# Designing a minibinder against a phasin domain

The target, a bacterial phasin domain-containing protein: MENKKIAKQMIDYHKAAFETSFNSLLMLQEQTTKALDNILQQAPWLPAQTKSFINEWTNIYKKVNTDFKEAVDQNYSKMEEFLTLDQETPKPKTKK

The starting binder, 94 residues long: NDSSEEADEIEQLVNQVEKRIDEMIKLASYGVDPGYGEEFLLIILGLPLLLGLAVILLAKKTDDDDDKKRPAKLAKRVGKMAKRVIKRFKKLKK

Backbone model:
């Protein structure tokens, strides 16, 4: 049974599902931030410090999302690399 | 009218965010754990918070009482979404 090929296929499937959903979430974050900024520009009753805090939060949130995705991508790559290395046998098998 | 178009945009964002958050929570519960933790909660909860703020500000921008009914309904949806996220995350940690 090709357990390592099945494991790689499961990891690839989960990676693709995560990337699809998470990339959509990042796109929605950007759209939400733009909609919020539009509304903030039309809210003169809000103190400038409140608008600045909201903008800072959105910037921090974007960085957290990006850093998290990078960490997840590295973990998927480590899982895939481990399975690939076990599949590669030494080239000169026939030398023995 | 600008307020109606903004409400349409916000409602579409709420619809899509609900769907994607549900997908992310489901994916986190499946069994492959590429690093899910408290950072994951911050990520999936932070967007409902931004949406909730946008809805609240939209409601305060609107002067017409009839126009305020739509943002109020959206705020309830966002609040329910945030509560659902917290409840499901507590299940994942246990």
């Amino acid at each position: 049974m090709e357990n390592k090929k099945i494991a790689k296929q499961m990891i690839d499937y989960h990676k693709a599902a995560f990337e699809t959903s998470f990339n959509s979430l990042l796109m929605l974050q950007e759209q939400t931030t733009k909609a919020l900024d539009n509304i903030l520009q039309q809210a003169p009753w809000l103190p400038a410090q409140t608008k600045s805090f909201i903008n800072e939060w959105t910037n921090i949130y974007k960085k957290v999302n990006t850093d998290f995705k990078e960490a997840v991508d590295q973990n998927y790559s480590k899982m895939e690399e481990f399975l690939t290395l076990d599949q590669e046998t030494p080239k000169p098998k026939t030398k023995k | 009218n600008d307020s109606s178009e903004e409400a349409d945009e916000i409602e579409q964002l709420v619809n899509q965010v609900e769907k994607r958050i549900d997908e992310m929570i489901k994916l986190a519960s499946y069994g492959v754990d590429p690093g899910y933790g408290e950072e994951f909660l911050l990520i999936i909860l932070g967007l409902p918070l931004l949406l909730g703020l946008a809805v609240i500000l939209l409601a305060k921008k609107t002067d017409d009482d009839d126009d305020k009914k739509r943002p109020a309904k959206l705020a309830k949806r966002v609040g329910k979404m945030a509560k659902r996220v917290i409840k499901r995350f507590k299940k994942l940690k246990k």

The site is a largely hydrophobic, helical surface. The binder's first helix lies along the target from His14 to Thr32, while its second runs from target Phe68 past Tyr61 to Trp45. Every structure and binding effect here is predicted by a model, not measured.

## Along the two helices

Round 1. What does changing leucine 47 to valine, in the binder's second helix, do?

Result: A predicted loss. Leu47 packs against target Leu28 and Gln29, and its backbone hydrogen-bonds to target Tyr61. Valine touches Leu25 and Gln29 but loses the other contacts, perhaps because it is shorter. The starting design remains the current lead.

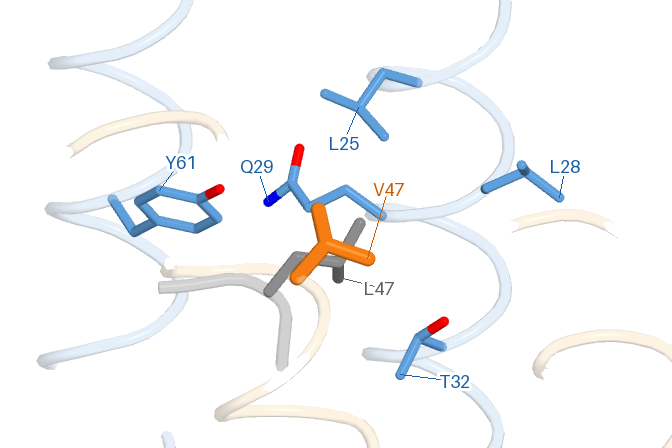
Leucine 47 (old, gray) to valine (new, orange), with target Leu28, Gln29 and Tyr61 in blue. Here and below, any dashes link polar atoms that lie close in one sampled model; only those that persist from model to model count as bonds in the text.

Round 2. What about glutamine 16 to histidine in the first helix, with leucine 57 to arginine in the second?

Result: Computed binding goes down sharply, and no reliable complex emerges. Gln16 had rested on target Leu28, and Leu57 on target Ile39, Leu40 and Trp45. A charge probably suits that greasy patch poorly, though either change could be responsible.

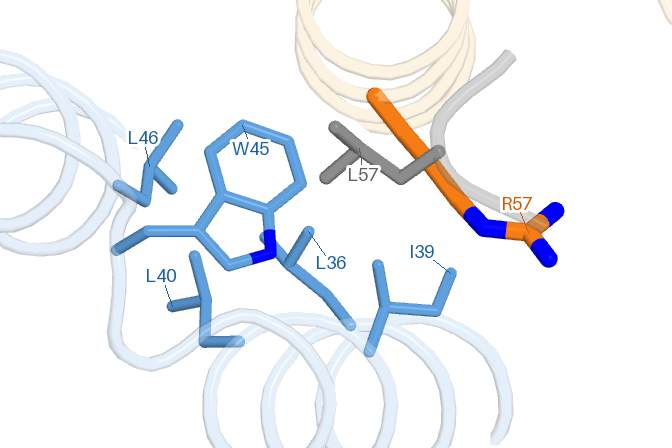
Leucine 57 to arginine, near target Ile39, Leu40 and Trp45.

Round 3. How does arginine 20 to glutamine, in the first helix, fare?

Result: The predicted effect is neutral. Glutamine keeps arginine's contact with target Leu28, adds Ser24 and Leu25, and hydrogen-bonds to Ser21. Packing lost by binder Leu13 and Met24 may offset this. The current lead keeps arginine.

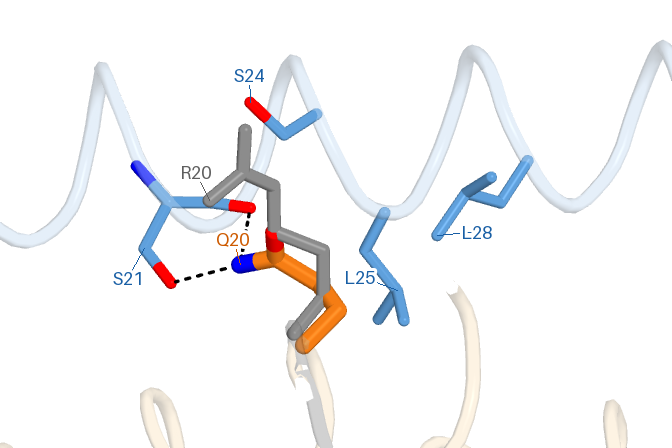
Arginine 20 to glutamine, with target Ser21, Ser24, Leu25 and Leu28.

Round 4. What follows from glutamate 9 to tyrosine, in the first helix, plus leucine 47 to histidine?

Result: The predicted effect is negative. Tyr9 settles on target Ala35, which glutamate only grazes. The more polar His47, like valine, touches target Leu25 and Gln29 but gives up Leu28 and the Tyr61 bond, a plausible cause.

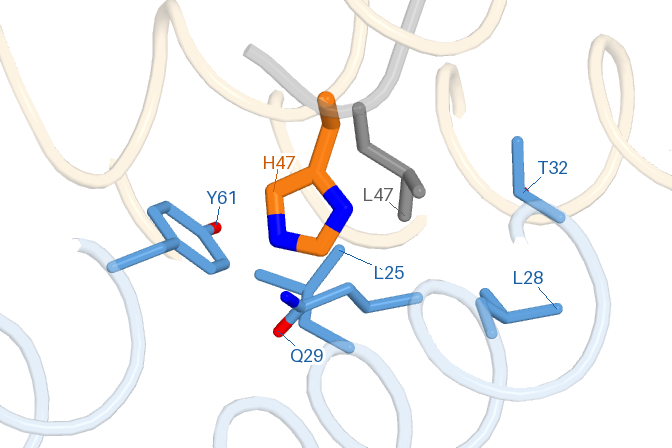
Leucine 47 to histidine, among target Leu25, Leu28, Gln29 and Tyr61.

Round 5. And leucine 42 to serine with leucine 47 to lysine, both in the second helix?

Result: A large predicted loss, with no dependable binding arrangement. Leu42 has no lasting contact with the target, while lysine brings a charge to the spot beside target Leu28. That mismatch is a likely cause, but the serine may contribute.

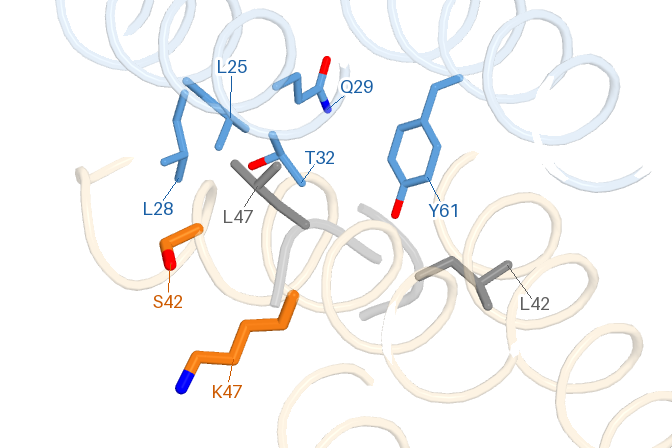
Leucine 42 to serine and leucine 47 to lysine, with target Leu28 and Gln29.

Round 6. Farther along that helix, what do leucine 53 to glutamate and leucine 57 to phenylalanine do?

Result: The predicted effect is strongly negative, and the binder's placement becomes uncertain. Leu53 had nestled against target Leu36 and Ile54, which offer a carboxylate no partner. Phenylalanine may also crowd target Ile39 and Leu40.

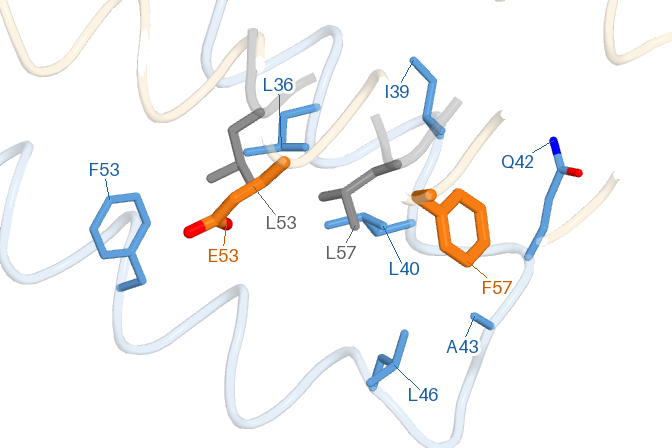
Leucine 53 to glutamate and leucine 57 to phenylalanine, near target Leu36, Ile39 and Leu40.

## The second helix and its neighbors

Round 7. What happens with phenylalanine 40 to tyrosine and leucine 50 to phenylalanine?

Result: Computed binding goes up. Phe40 touches only target Phe68, whereas Tyr40 also meets Phe18, Phe22 and Leu25 and hydrogen-bonds to Ser21 and the Phe22 backbone. Phe50 keeps leucine's contacts with target Trp57 and Tyr61 and adds Thr58.

A hydroxyl that finds partners and a ring among aromatic neighbors both make chemical sense, so neither gets sole credit. Both changes enter the current lead.

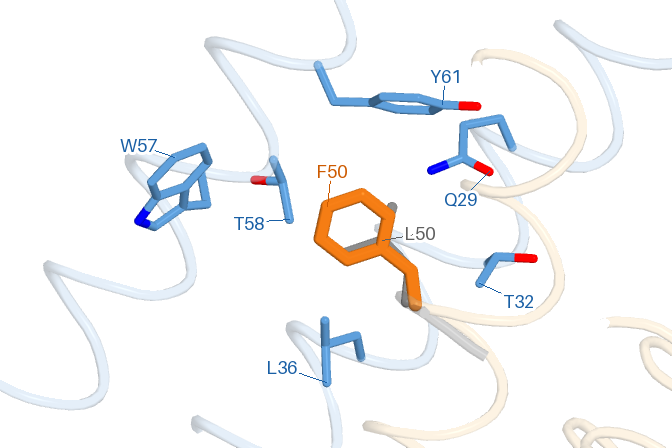
Leucine 50 to phenylalanine, with target Trp57, Thr58 and Tyr61.

Round 8. How about leucine 13 to isoleucine, in the first helix, with leucine 53 to tyrosine?

Result: A heavy predicted loss, leaving no trustworthy pose. Leu13 had leaned on target Gln31, and Leu53 on target Leu36 and Ile54. Altered branching at 13 or added bulk at 53 could disturb the fit.

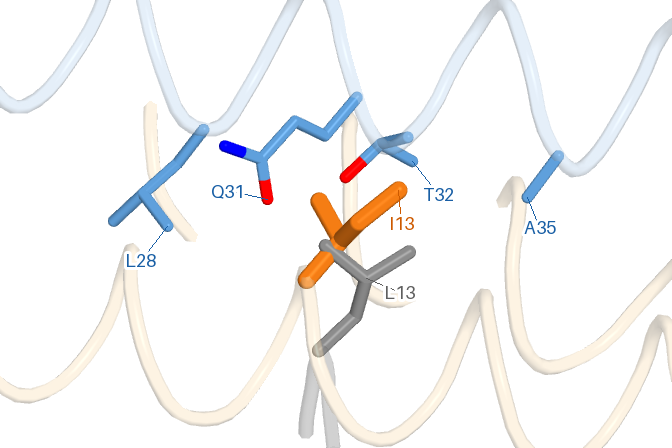
Leucine 13 to isoleucine, overlaid on the current lead's pose near target Gln31 and Thr32.

Round 9. What does leucine 53 to tyrosine do alone?

Result: Computed binding again falls steeply, without a reliable complex, so this change is enough by itself. The space by target Leu36 and Ile54 may be too tight or too nonpolar for tyrosine.

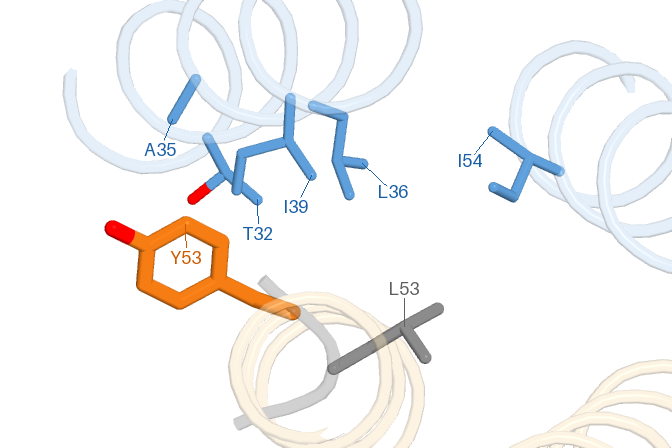
Leucine 53 to tyrosine, beside target Leu36 and Ile54.

Round 10. How does leucine 47 to phenylalanine fare?

Result: The predicted effect is strongly negative. The ring touches target Leu25, Leu28 and Gln29, just as leucine does in the current lead, so local contacts do not explain this. Its bulk may shift the helices, since binder Tyr40 loses its bond to target Ser21.

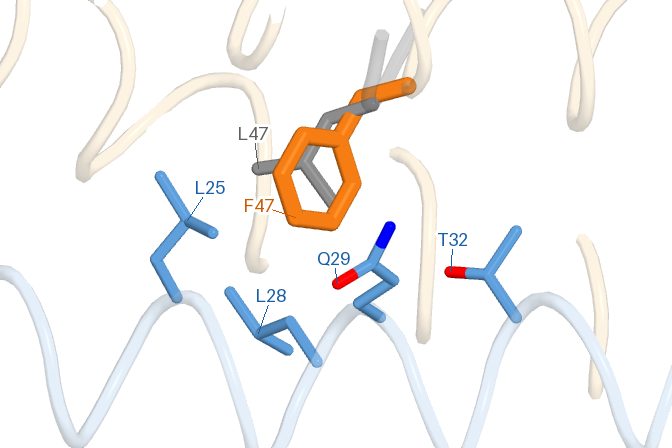
Leucine 47 to phenylalanine, with target Leu25, Leu28 and Gln29.

Round 11. What about glutamate 39 to valine, also in the second helix, with leucine 47 to alanine?

Result: A large predicted loss. Val39 retains glutamate's contact with target Phe68, but Ala47 only brushes target Leu25, Gln29 and Thr32. Binder Ile43 also shifts off target Leu25 and Val64. An underfilled space at 47 is a plausible explanation.

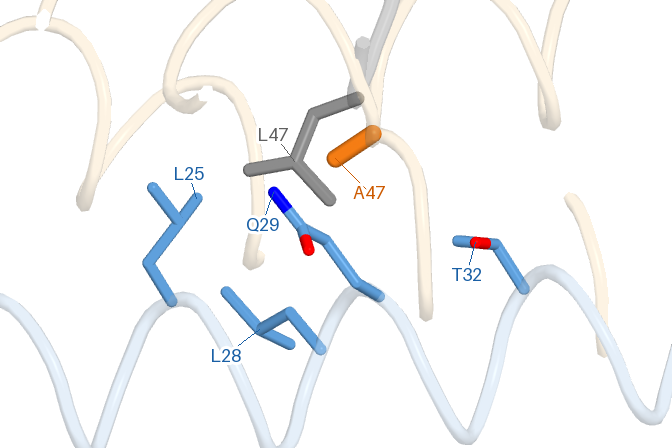
Leucine 47 to alanine, among target Leu25, Leu28, Gln29 and Thr32.

## The first helix and the target's aromatic face

Round 12. What comes of glutamate 6 to phenylalanine and leucine 13 to alanine, early in the first helix?

Result: Computed binding drops sharply, with no convincing pose. Glu6 had skimmed target Asn38, Ile39 and Gln42, a partly polar edge that may not suit a ring. Alanine could also lose leucine's packing against target Gln31.

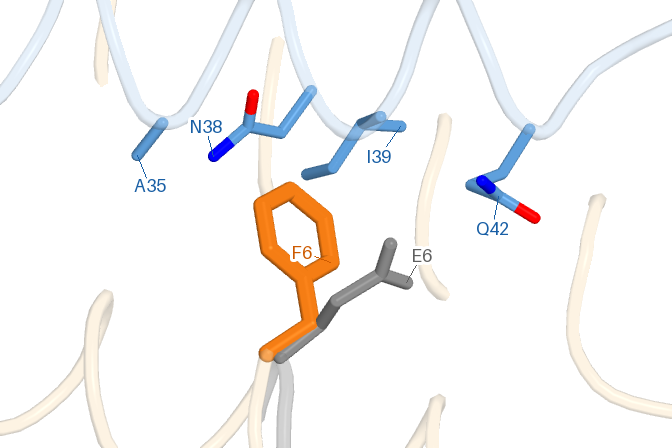
Glutamate 6 to phenylalanine, overlaid on the current lead's pose near target Asn38, Ile39 and Gln42.

Round 13. And leucine 27 to tryptophan in the first helix, with tyrosine 36 to isoleucine in the second?

Result: The predicted loss is large. Leu27 sits against target Ala17 and Phe18, but tryptophan, perhaps too big, makes no stable contact. Ile36 keeps tyrosine's contacts with target Phe68 and Val72 and gains Phe18, while binder Tyr40 loses Phe18.

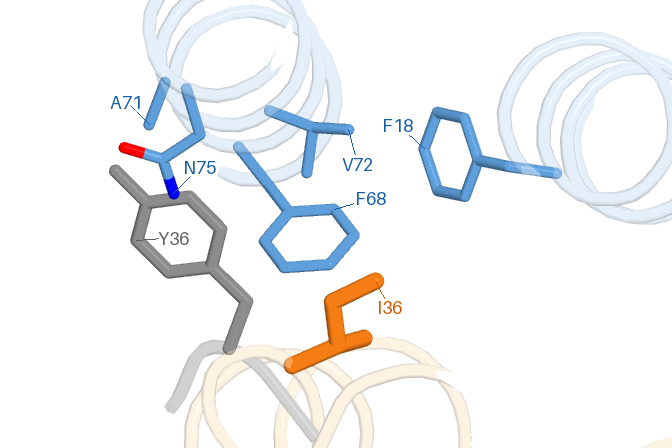
Tyrosine 36 to isoleucine, with target Phe18, Phe68 and Val72.

Round 14. What does glycine 46 to leucine, midway along the second helix, do?

Result: Computed binding goes far down, and the model cannot place the binder reliably. Gly46 lightly touches target Tyr61. Having no side chain probably lets the helix approach closely here, which leucine would obstruct.

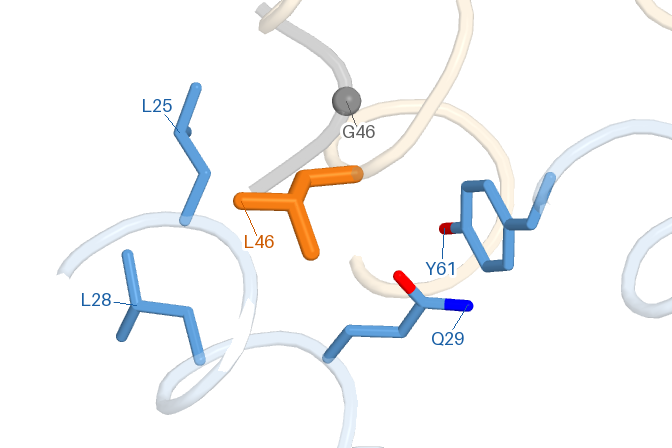
Glycine 46 to leucine, near target Gln29 and Tyr61.

Round 15. What follows from tyrosine 40 to phenylalanine with isoleucine 43 to glutamine, one turn away?

Result: The predicted effect is negative. Phe40 keeps the ring's packing but, lacking a hydroxyl, loses the bonds to target Ser21 and Phe22. The polar Gln43 holds on to target Tyr61, Asn65 and Phe68 but leaves hydrophobic Leu25 and Val64. Either change could account for it.

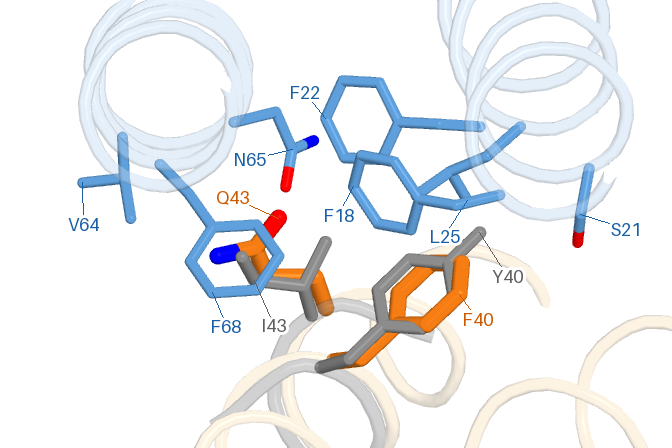
Tyrosine 40 to phenylalanine and isoleucine 43 to glutamine, with target Ser21, Phe22, Leu25 and Val64.

Round 16. How does leucine 27 to glutamine fare?

Result: A large predicted loss. Glutamine trades packing on target Ala17 and Phe18 for a hydrogen bond to Ser21, and binder Tyr40 also loses target Phe18. The new bond apparently cannot replace a well-fitted nonpolar contact.

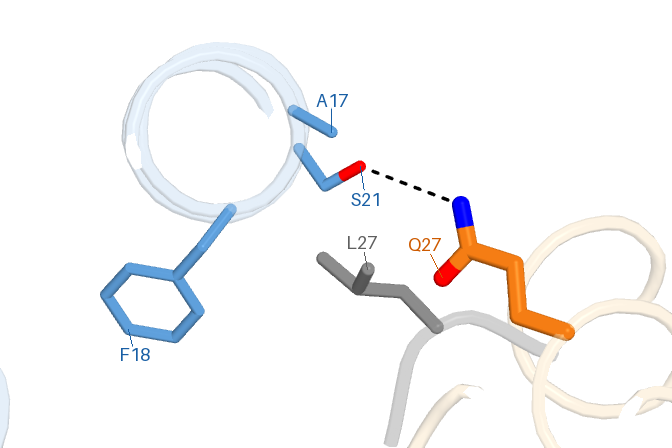
Leucine 27 to glutamine, with target Ala17, Phe18 and Ser21.

## The second helix and the connecting loop

Round 17. What about leucine 53 to phenylalanine?

Result: The predicted effect is strongly negative. The ring keeps target Leu36 but loses Ile54. Since it has no hydroxyl, shape or size probably matters here, and may explain tyrosine's result too.

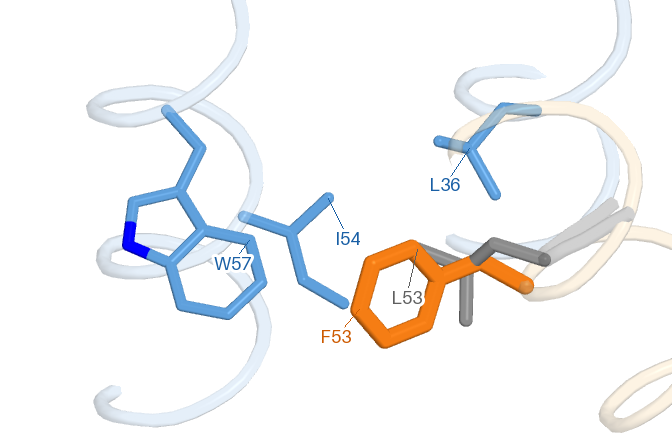
Leucine 53 to phenylalanine, with target Leu36, Ile54 and Trp57.

Round 18. What does phenylalanine 50 to methionine do?

Result: Computed binding goes down. Methionine retains target Trp57 and Tyr61 but swaps Thr58 for Thr32, and binder Tyr40 loses its bond to target Ser21. A rigid ring may sit better among these aromatics than a flexible chain.

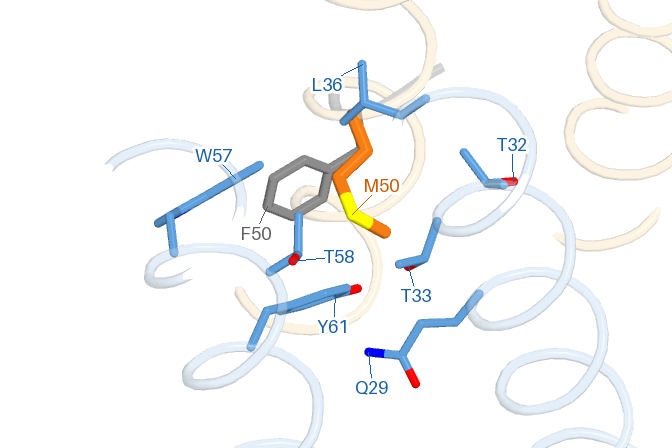
Phenylalanine 50 to methionine, with target Thr32, Trp57, Thr58 and Tyr61.

Round 19. What happens with valine 32 to leucine, in the loop between the helices?

Result: A predicted gain. Valine has no persistent target contact in the current lead, whereas the longer leucine reaches target Phe18, probably shielding more of its ring. Binder Asp33 also gains a hydrogen bond to target Asn75. This change is kept.

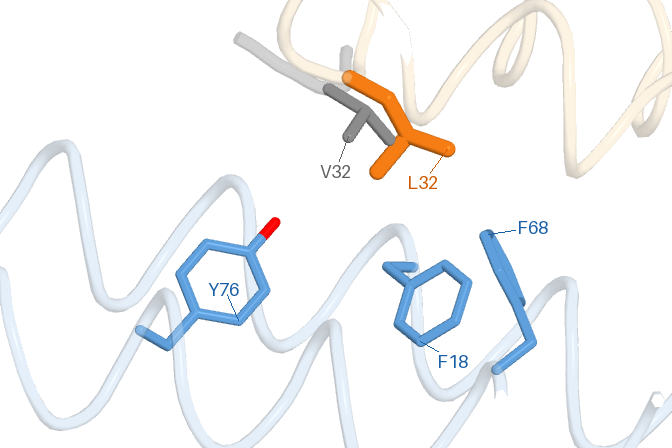
Valine 32 to leucine, near target Phe18, Phe68 and Tyr76.

## What this target wants

The best design combines valine 32 to leucine, phenylalanine 40 to tyrosine and leucine 50 to phenylalanine. Its predicted binding is far better than the starting design's, and its interface is modelled with confidence.

The final sequence: NDSSEEADEIEQLVNQVEKRIDEMIKLASYGLDPGYGEEYLLIILGLPLFLGLAVILLAKKTDDDDDKKRPAKLAKRVGKMAKRVIKRFKKLKK

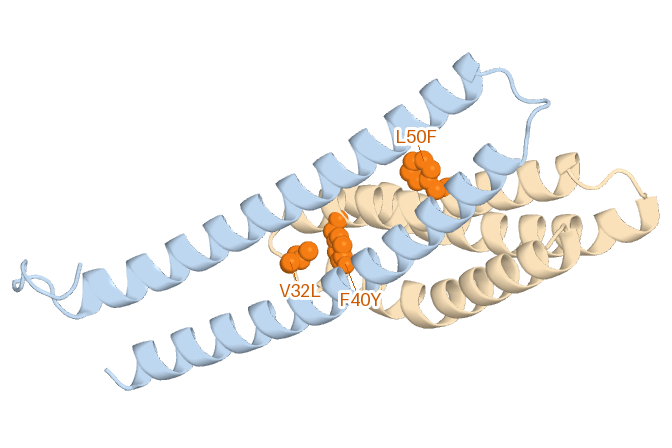
The final complex, with the target pale blue, the binder pale orange and the changed side chains as orange spheres.

The predictions favor closely fitted hydrophobic packing, mostly from the binder's second helix. They prefer leucine at 47, against target Leu25, Leu28 and Gln29, and at 53, against target Leu36 and Ile54. Leucines at 27 and 32 cover target Phe18. Phe50 suits target Trp57 and Tyr61, and Gly46 appears to leave necessary room.

With less certainty, because these changes came in pairs, they favor Tyr40 for combining ring packing with hydrogen bonds around target Ser21, and keeping the nonpolar Ile43 and Leu57.

They weigh against rings at 47 or 53, a shorter side chain at 47, bulk at 46 and glutamine at 27. Charges in the hydrophobic patches also look unfavorable, and an extra hydrogen bond brings no predicted gain when it costs existing packing.